# A nanobody on the helices of a YlbF family regulator

The starting design was a 118-residue nanobody that sat against the helices of its target, a YlbF family regulator, using all three CDR loops. Every structure and outcome here was computed, and none was measured experimentally.

Target sequence: MYIFMGDHIEESIATKENTKDVFRAGRALGEVLVDTPIYQEFLSALKAINSDPEIQRIAAQMRSHQSALQMGIDGQKHQDELNRLQAELEALPIVQDYRQAEMKALDLFRSLDDFISQAIGFPFAHNAHRSGCSCGG

Starting nanobody: EVQLQASGGGLVQPGGSLRLSCAASGIYVRFATMSWYRQAPGKQREVVATINIDGDTNYQDSVEGRFTISRDMAKNTVYLQMNSLKPEDTAVYFCNAERIVPGYQNYWGQGTQVTVSS

Computed backbone of the complex, before any changes:
């Protein structure tokens, strides 16, 4: 607790609870982000892909070919089919709709990273990246 | 790079329980269909349990009521709780992540051995 001291110099000293405030703000940011139309449209598009009957049919075929590759049966033939099915999947309008929604969500996230980075004078998301070293596991 | 680290296997008696864990990195379990598969000696790998991005679950008939798949999004980990274990549950268990976008991708963890024996 800090009592008035005239020049407010001692009030400029951060309280020891500032770290808790940072974590609280981060959680609140996440909650706001989840409720945005951009995020909800992205999640809705992803759910639509995962429940679409044509997508499920294509995915089942791709799983079958991958299983055959594991068994060492006609490897080139199955890889060719996986490539064809991949192209078929990517051409579907529902997948293209997903890509547009994903792009908007990523743009929002990048903008937030830019705002945070600018405010602290230091690249935020890049420097918050956890080490990829397996020894850290 | 996507990595799936499966653990929690072991030797148990019939009727016992085990919990398998699959810690994911390079992919978020929230945005993938996560599955547990198993492969018994001399048999083909078969799906045991699946949890979709909506949280909906599906189980192989032989394990329904005994096994429960779940996920912890904060830890980016998927679990398989195996209760009332039977000798026929003996297998190597694999965790799998399937993502349809941005293109079809399918990732496998290393297996963990589950042995149910008297």
């Amino acid at each position: 607790m800090y009592i008035f001291m005239g020049d407010h110099i001692e009030e400029s000293i951060a309280t020891k609870e500032n770290t808790k405030d940072v974590f609280r703000a981060g959680r609140a940011l996440g909650e706001v982000l989840v409720d945005t139309p951009i995020y909800q449209e992205f999640l809705s598009a992803l759910k639509a892909i995962n429940s679409d009957p044509e997508i499920q049919r294509i995915a089942a075929q791709m799983r079958s070919h991958q299983s055959a590759l594991q068994m060492g049966i006609d490897g080139q033939k199955h890889q060719d089919e996986l490539n064809r099915l991949q192209a078929e999947l990517e051409a579907l309008p529902i997948v293209q709709d997903y890509r547009q929604a994903e792009m908007k969500a990523l743009d929002l996230f990048r903008s937030l990273d830019d705002f945070i980075s600018q405010a602290i004078g230091f690249p935020f998301a890049h420097n918050a990246h956890r080490s990829g070293c397996s020894c850290g596991g | 790079e996507v990595q799936l680290q499966a653990s929690g296997g072991g030797l148990v008696q019939p009727g016992g329980s085990l919990r398998l864990s699959c810690a994911a990195s390079g992919i978020y379990v929230r945005f993938a269909t996560m599955s547990w598969y198993r492969q018994a000696p001399g048999k083909q790998r078969e799906v045991v349990a699946t949890i979709n991005i909506d949280g909906d679950t599906n189980y192989q008939d032989s394990v329904e009521g005994r096994f429960t798949i779940s996920r912890d999004m904060a830890k980016n980990t998927v679990y398989l709780q195996m209760n009332s274990l039977k000798p026929e549950d003996t297998a190597v268990y694999f965790c799998n992540a399937e993502r349809i976008v941005p293109g079809y991708q399918n990732y496998w963890g290393q297996g963990t051995q589950v042995t149910v024996s008297s």

Numbering runs sequentially along each chain, without an antibody scheme. Phe31 of CDR1 lay against target Phe42 and Leu46. In CDR2, Ile53 covered target Leu46, Lys47 and Asn50, while Asp54 leaned on Lys47.

In CDR3, Glu98 formed a salt bridge with target Arg63, and Ile100 and Val101 occupied a hydrophobic patch of target Ile49, Ile55, Leu89 and Tyr98. Binder Pro102 made a backbone hydrogen bond to target Arg99. Binder Tyr104 made another to target Gln86 and rested on Ala59 and Met62.

## F31I, I53L, I100V and Y104I

Together, F31I, I53L, I100V and Y104I weakened predicted binding. All four altered side chains that had packed against the target, and the candidate could not be placed reliably. No single change could be blamed, and the starting design stayed.

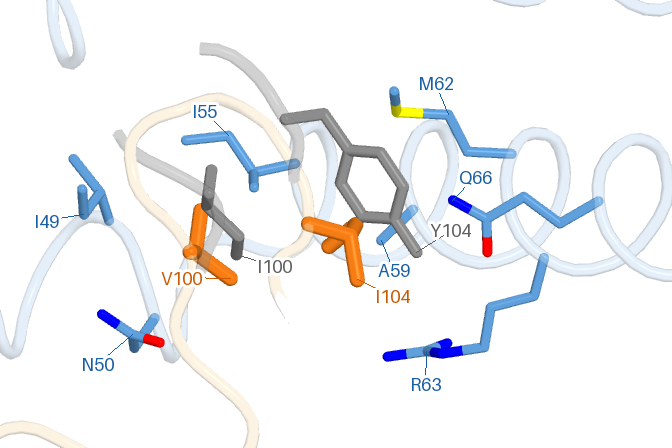
I100V and Y104I, with old side chains gray and new ones orange, near target residues in blue, including Ile49, Ile55 and Met62. Each close-up shows one of several predicted models, with close polar atoms joined by dashes; a bond that most other predictions lack is treated as absent in the text.

## F31L

Taken alone, the F31L variant was predicted to bind about as tightly as the starting design. Leucine kept target Leu46 but let go of Phe42, while binder Val101 picked up target Val95. The aromatic ring seemed dispensable, but the change was not kept.

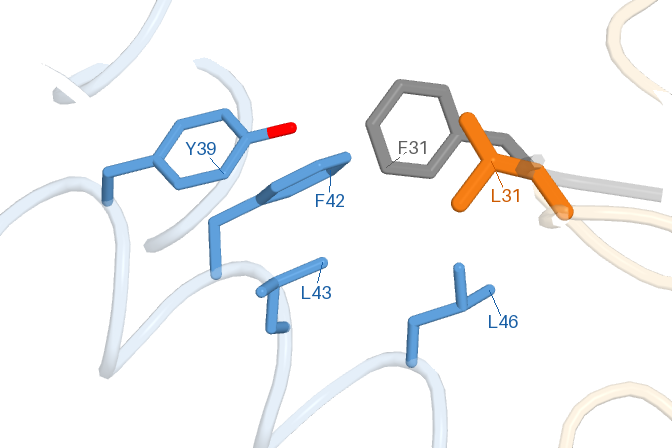
F31L beside target Tyr39, Phe42, Leu43 and Leu46.

## Y28F, D54V, V101P and G103R

As a group, Y28F, D54V, V101P and G103R appeared roughly neutral for modelled binding. Binder Phe28 reached target Cys135, and Val54 and Pro101 kept their predecessors' partners. Binder Arg103 lay along target Gln86 and formed a salt bridge with Glu90.

Losses may have offset those gains: binder Ile100 left target Ile49, and binder Pro102 traded its hydrogen bond to target Arg99 for packing. The candidate was set aside.

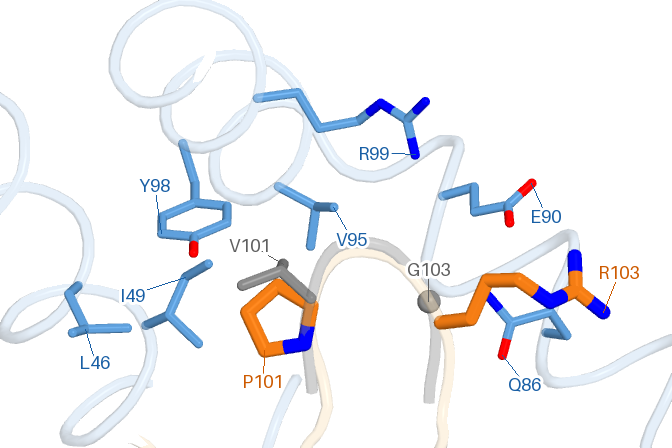
V101P and G103R near target Ile49, Gln86, Glu90 and Tyr98.

## F31A

Against the target, F31A made for a worse predicted binder. Phenylalanine had covered target Phe42 and Leu46, and alanine's methyl group was probably too short to replace it, though there was no dependable pose to check. The starting design remained.

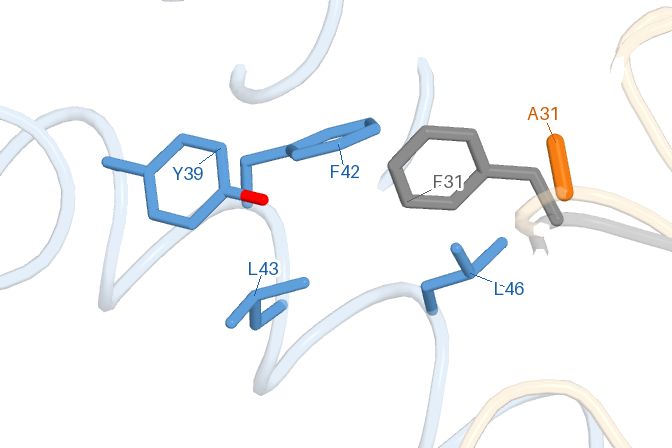
F31A with target Phe42, Leu43 and Leu46.

## Q105R

Under Q105R, computed affinity held about steady. Neither glutamine nor arginine made lasting contact with the target, so the added charge apparently had no partner. The change was not taken up.

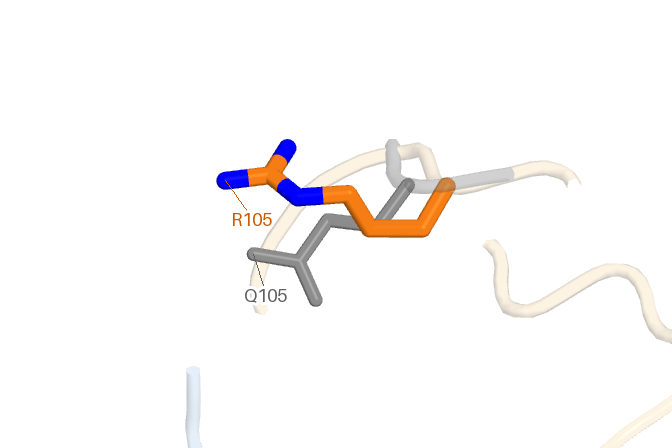
Q105R, with no target residue close enough to draw.

## G103Y

With G103Y, the prediction gave reason to expect stronger binding. Glycine had only grazed target Gln86 and Arg99, whereas tyrosine packed against Gln86. Binder Pro102 added a backbone hydrogen bond to that same glutamine and binder Val101 gained target Val95, although binder Ile100 lost target Ile49.

Replacing a flexible glycine may have steadied the loop as well as adding contact surface. This became the best design so far.

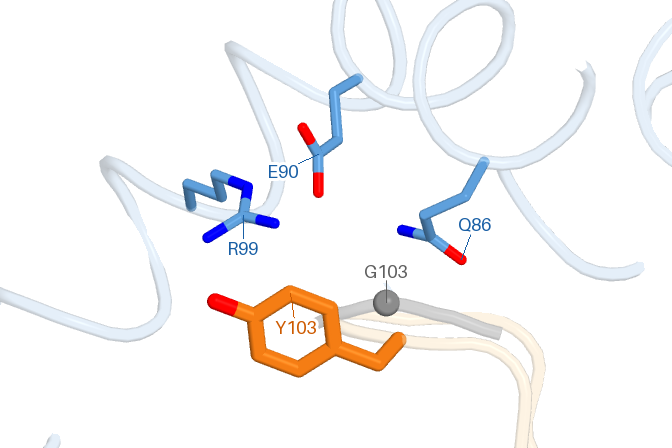
G103Y beside target Gln86, Glu90 and Arg99.

## F31R, I53V, P102I and Y103M

Combining F31R, I53V, P102I and Y103M greatly weakened predicted binding, and no trustworthy pose emerged. Arginine put a charge where phenylalanine had met the hydrophobic target residues Phe42, Leu43 and Leu46. Losing proline may also have loosened the backbone that bonded to target Gln86 and Arg99. These possibilities could not be separated, and the candidate was dropped.

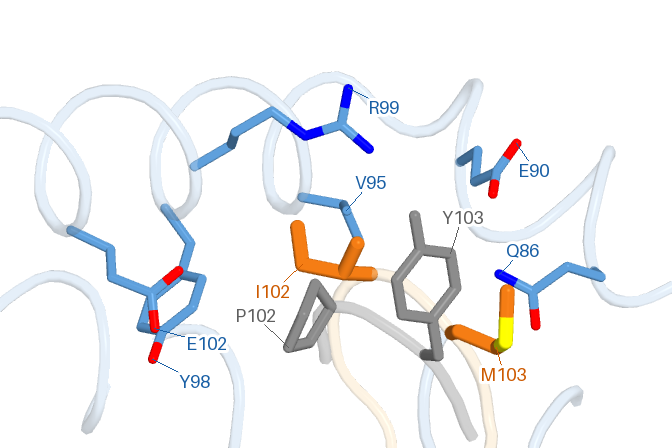
P102I and Y103M near target Gln86, Glu90, Tyr98 and Arg99.

## Y103Q

By itself, the Y103Q variant was expected to bind about as tightly as the best design so far. Glutamine lay against target Gln86 as tyrosine had, suggesting that this contact did not require a ring. Binder Tyr103 stayed.

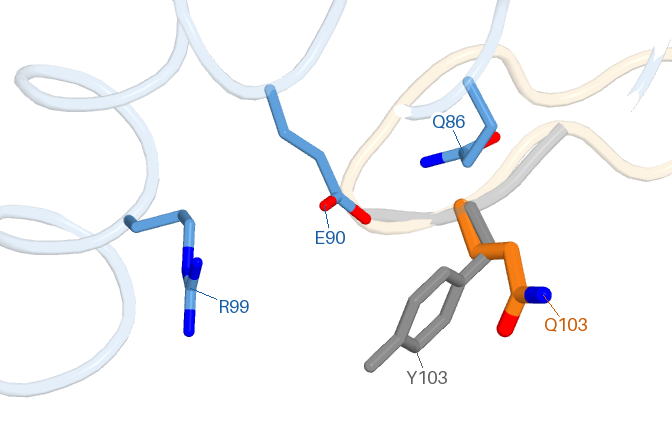
Y103Q beside target Gln86, Glu90 and Arg99.

## Y104T

On its own, Y104T appeared to strongly disfavor modelled binding. Tyrosine had rested on target Met62 and Gln66, with a backbone hydrogen bond to Gln86. With threonine, the nanobody's placement became uncertain. A short, branched side chain probably could not span the same surface, and the change was discarded.

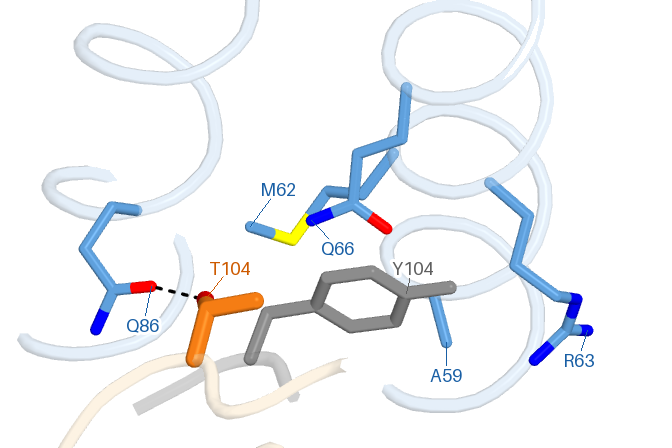
Y104T near target Met62, Arg63, Gln66 and Gln86.

## F31I

F31I made for a better predicted binder and was carried forward alongside G103Y. Phenylalanine had touched target Phe42, Leu43 and Leu46, while isoleucine touched only Leu46, so the contacts did not explain the gain. The same change had been part of the weaker first candidate, a reminder that a group's result says little about each member.

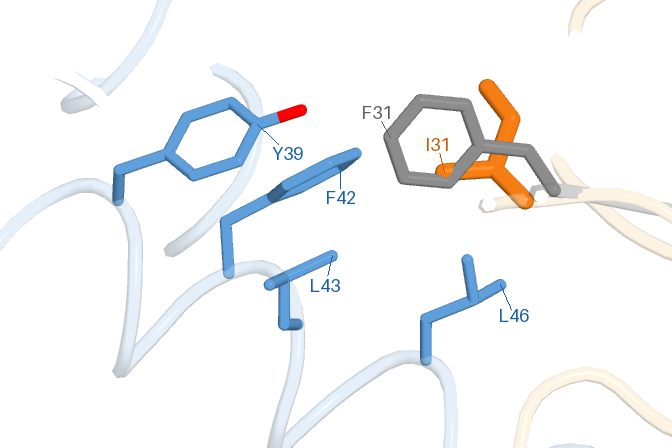
F31I beside target Phe42, Leu43 and Leu46.

## T33L, D54Y, I100F and Y103S

Under T33L, D54Y, I100F and Y103S, computed affinity fell sharply, and the complex could not be modelled with confidence. Phenylalanine may have crowded the space that binder Ile100 filled among target Ile55, Ala59 and Leu89. However, the side chains facing target Asn50, Lys47 and Gln86 changed too, leaving the cause open. None of these changes was kept.

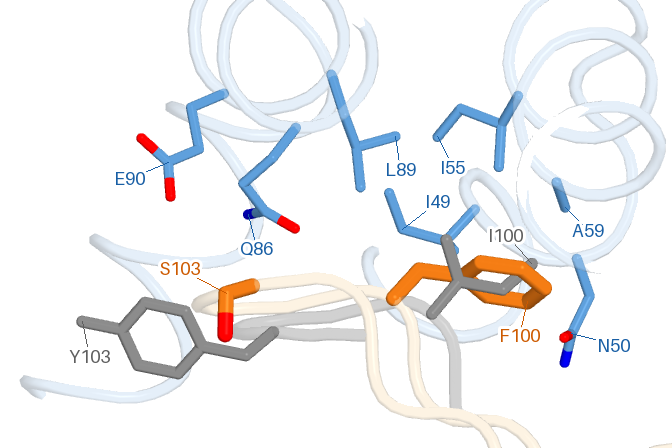
I100F and Y103S near target Ile55, Ala59, Gln86 and Leu89.

## D54N

There was reason to expect that D54N made binding neither much stronger nor much weaker. Asparagine stayed against target Lys47 and hydrogen-bonded to Ser51, while binder Thr33 bonded to target Asn50. Such bonds often just replace bonds to water, and losing a negative charge beside lysine may have offset any benefit. Binder Asp54 remained.

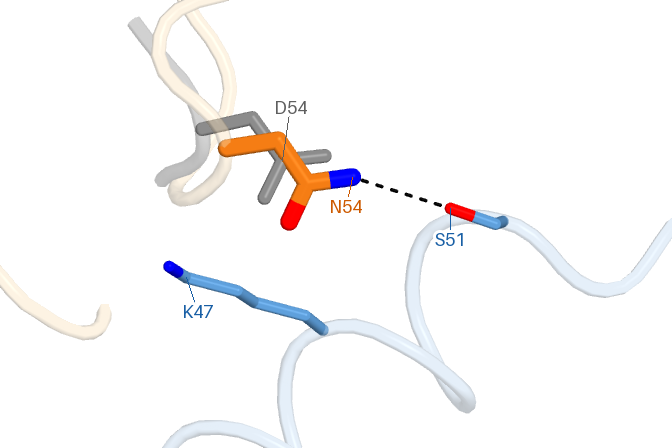
D54N beside target Lys47 and Ser51.

## I31L, I53V, Q105R and N106L

Together, I31L, I53V, Q105R and N106L strengthened predicted binding, and all were carried forward. Binder Leu31 kept target Leu46, and binder Arg105 stayed clear of the interface. Binder Val53 held target Leu46 and Lys47 and added Asn50, which also gained a hydrogen bond from binder Thr33.

Where binder Asn106 had only brushed target Gln66, leucine packed against both Arg63 and Gln66, whose carbon stems can accommodate a hydrophobic neighbour. That was a plausible contributor, but no candidate isolated it.

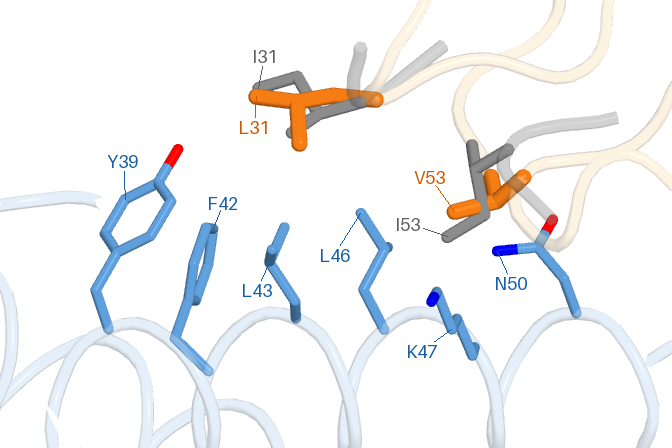
I53V and I31L near target Phe42, Leu46, Lys47 and Asn50.

## I100L

Taken alone, the I100L variant was predicted to bind less tightly than the best design so far. Isoleucine had reached target Ile49, Ile55, Ala59 and Leu89, whereas leucine met only Ile49 and the polar Asn50. Binder Tyr103 gained target Glu90, but binder Tyr104 lost target Arg63. Since the isomers differ in branching, shape seemed to matter here. Isoleucine stayed.

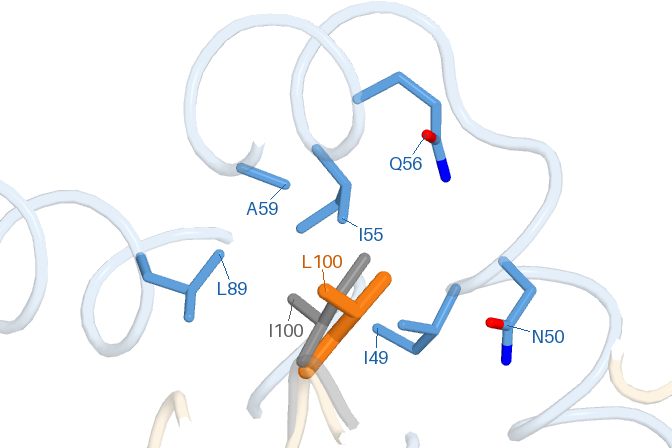
I100L among target Ile49, Asn50, Ile55, Ala59 and Leu89.

## L31A

On its own, L31A appeared to disfavor modelled binding and was not kept. Alanine scarcely reached target Leu46, which leucine had covered. Farther away, binder Pro102 lost its hydrogen bond to target Arg99, and binder Tyr104 exchanged target Arg63 for Ala59. As with F31A, a methyl group seemed too small, and the shifts hinted that this position helped seat CDR3.

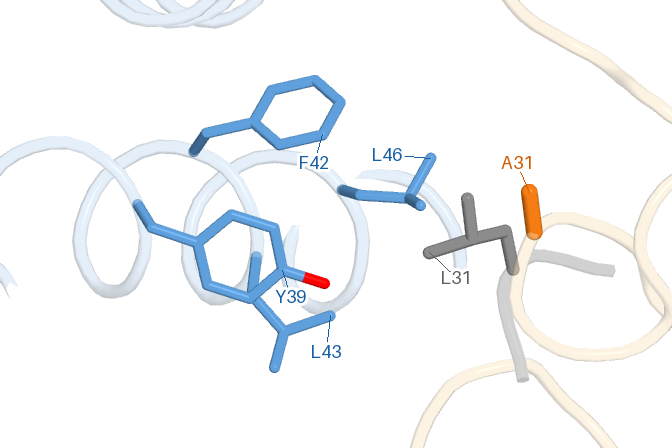
L31A beside target Phe42, Leu43 and Leu46.

## The resulting design

The overall best design carried F31L, I53V, G103Y, Q105R and N106L relative to the start, and was predicted to bind far better than it. Its interface, modelled with moderate confidence, also included a hydrogen bond from framework Trp108 to target Gln70.

Final nanobody: EVQLQASGGGLVQPGGSLRLSCAASGIYVRLATMSWYRQAPGKQREVVATINVDGDTNYQDSVEGRFTISRDMAKNTVYLQMNSLKPEDTAVYFCNAERIVPYYRLYWGQGTQVTVSS

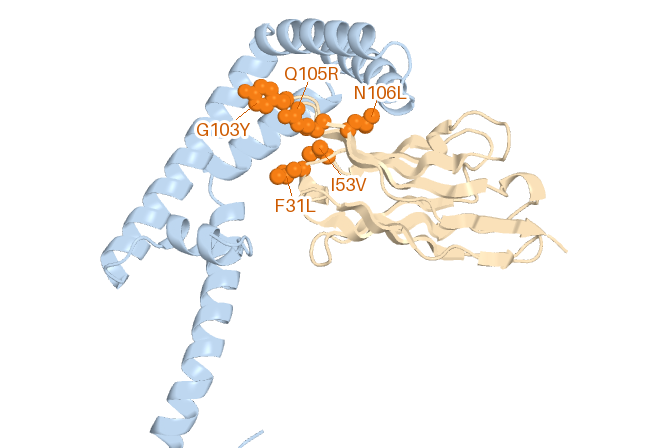
The whole final complex, with the target pale blue, the binder pale orange and side chains that differ from the start as orange spheres.

## What this target wants from a binder

The predictions favored well-fitted hydrophobic side chains along the helices, with CDR3 carrying most of the interface. Binder Ile100 suited the patch around target Ile55 and Leu89, Val101 covered target Ile49 and Tyr98, and the large Tyr104 spanned target Met62 to Gln66. Position 103 did well with tyrosine or glutamine against target Gln86, and position 31 needed a hydrophobic side chain long enough to reach target Leu46, such as isoleucine or leucine.

The best design also kept the binder's Glu98 salt bridge and Pro102 backbone hydrogen bonds, and added packing from Val53 and Leu106, though none of these was tested alone.

The predictions argued against alanine at 31, leucine at 100 and threonine at 104. Arginine at 31, isoleucine at 102 and phenylalanine at 100 were suspect only as members of groups. A new salt bridge or hydrogen bond did not guarantee better predicted binding.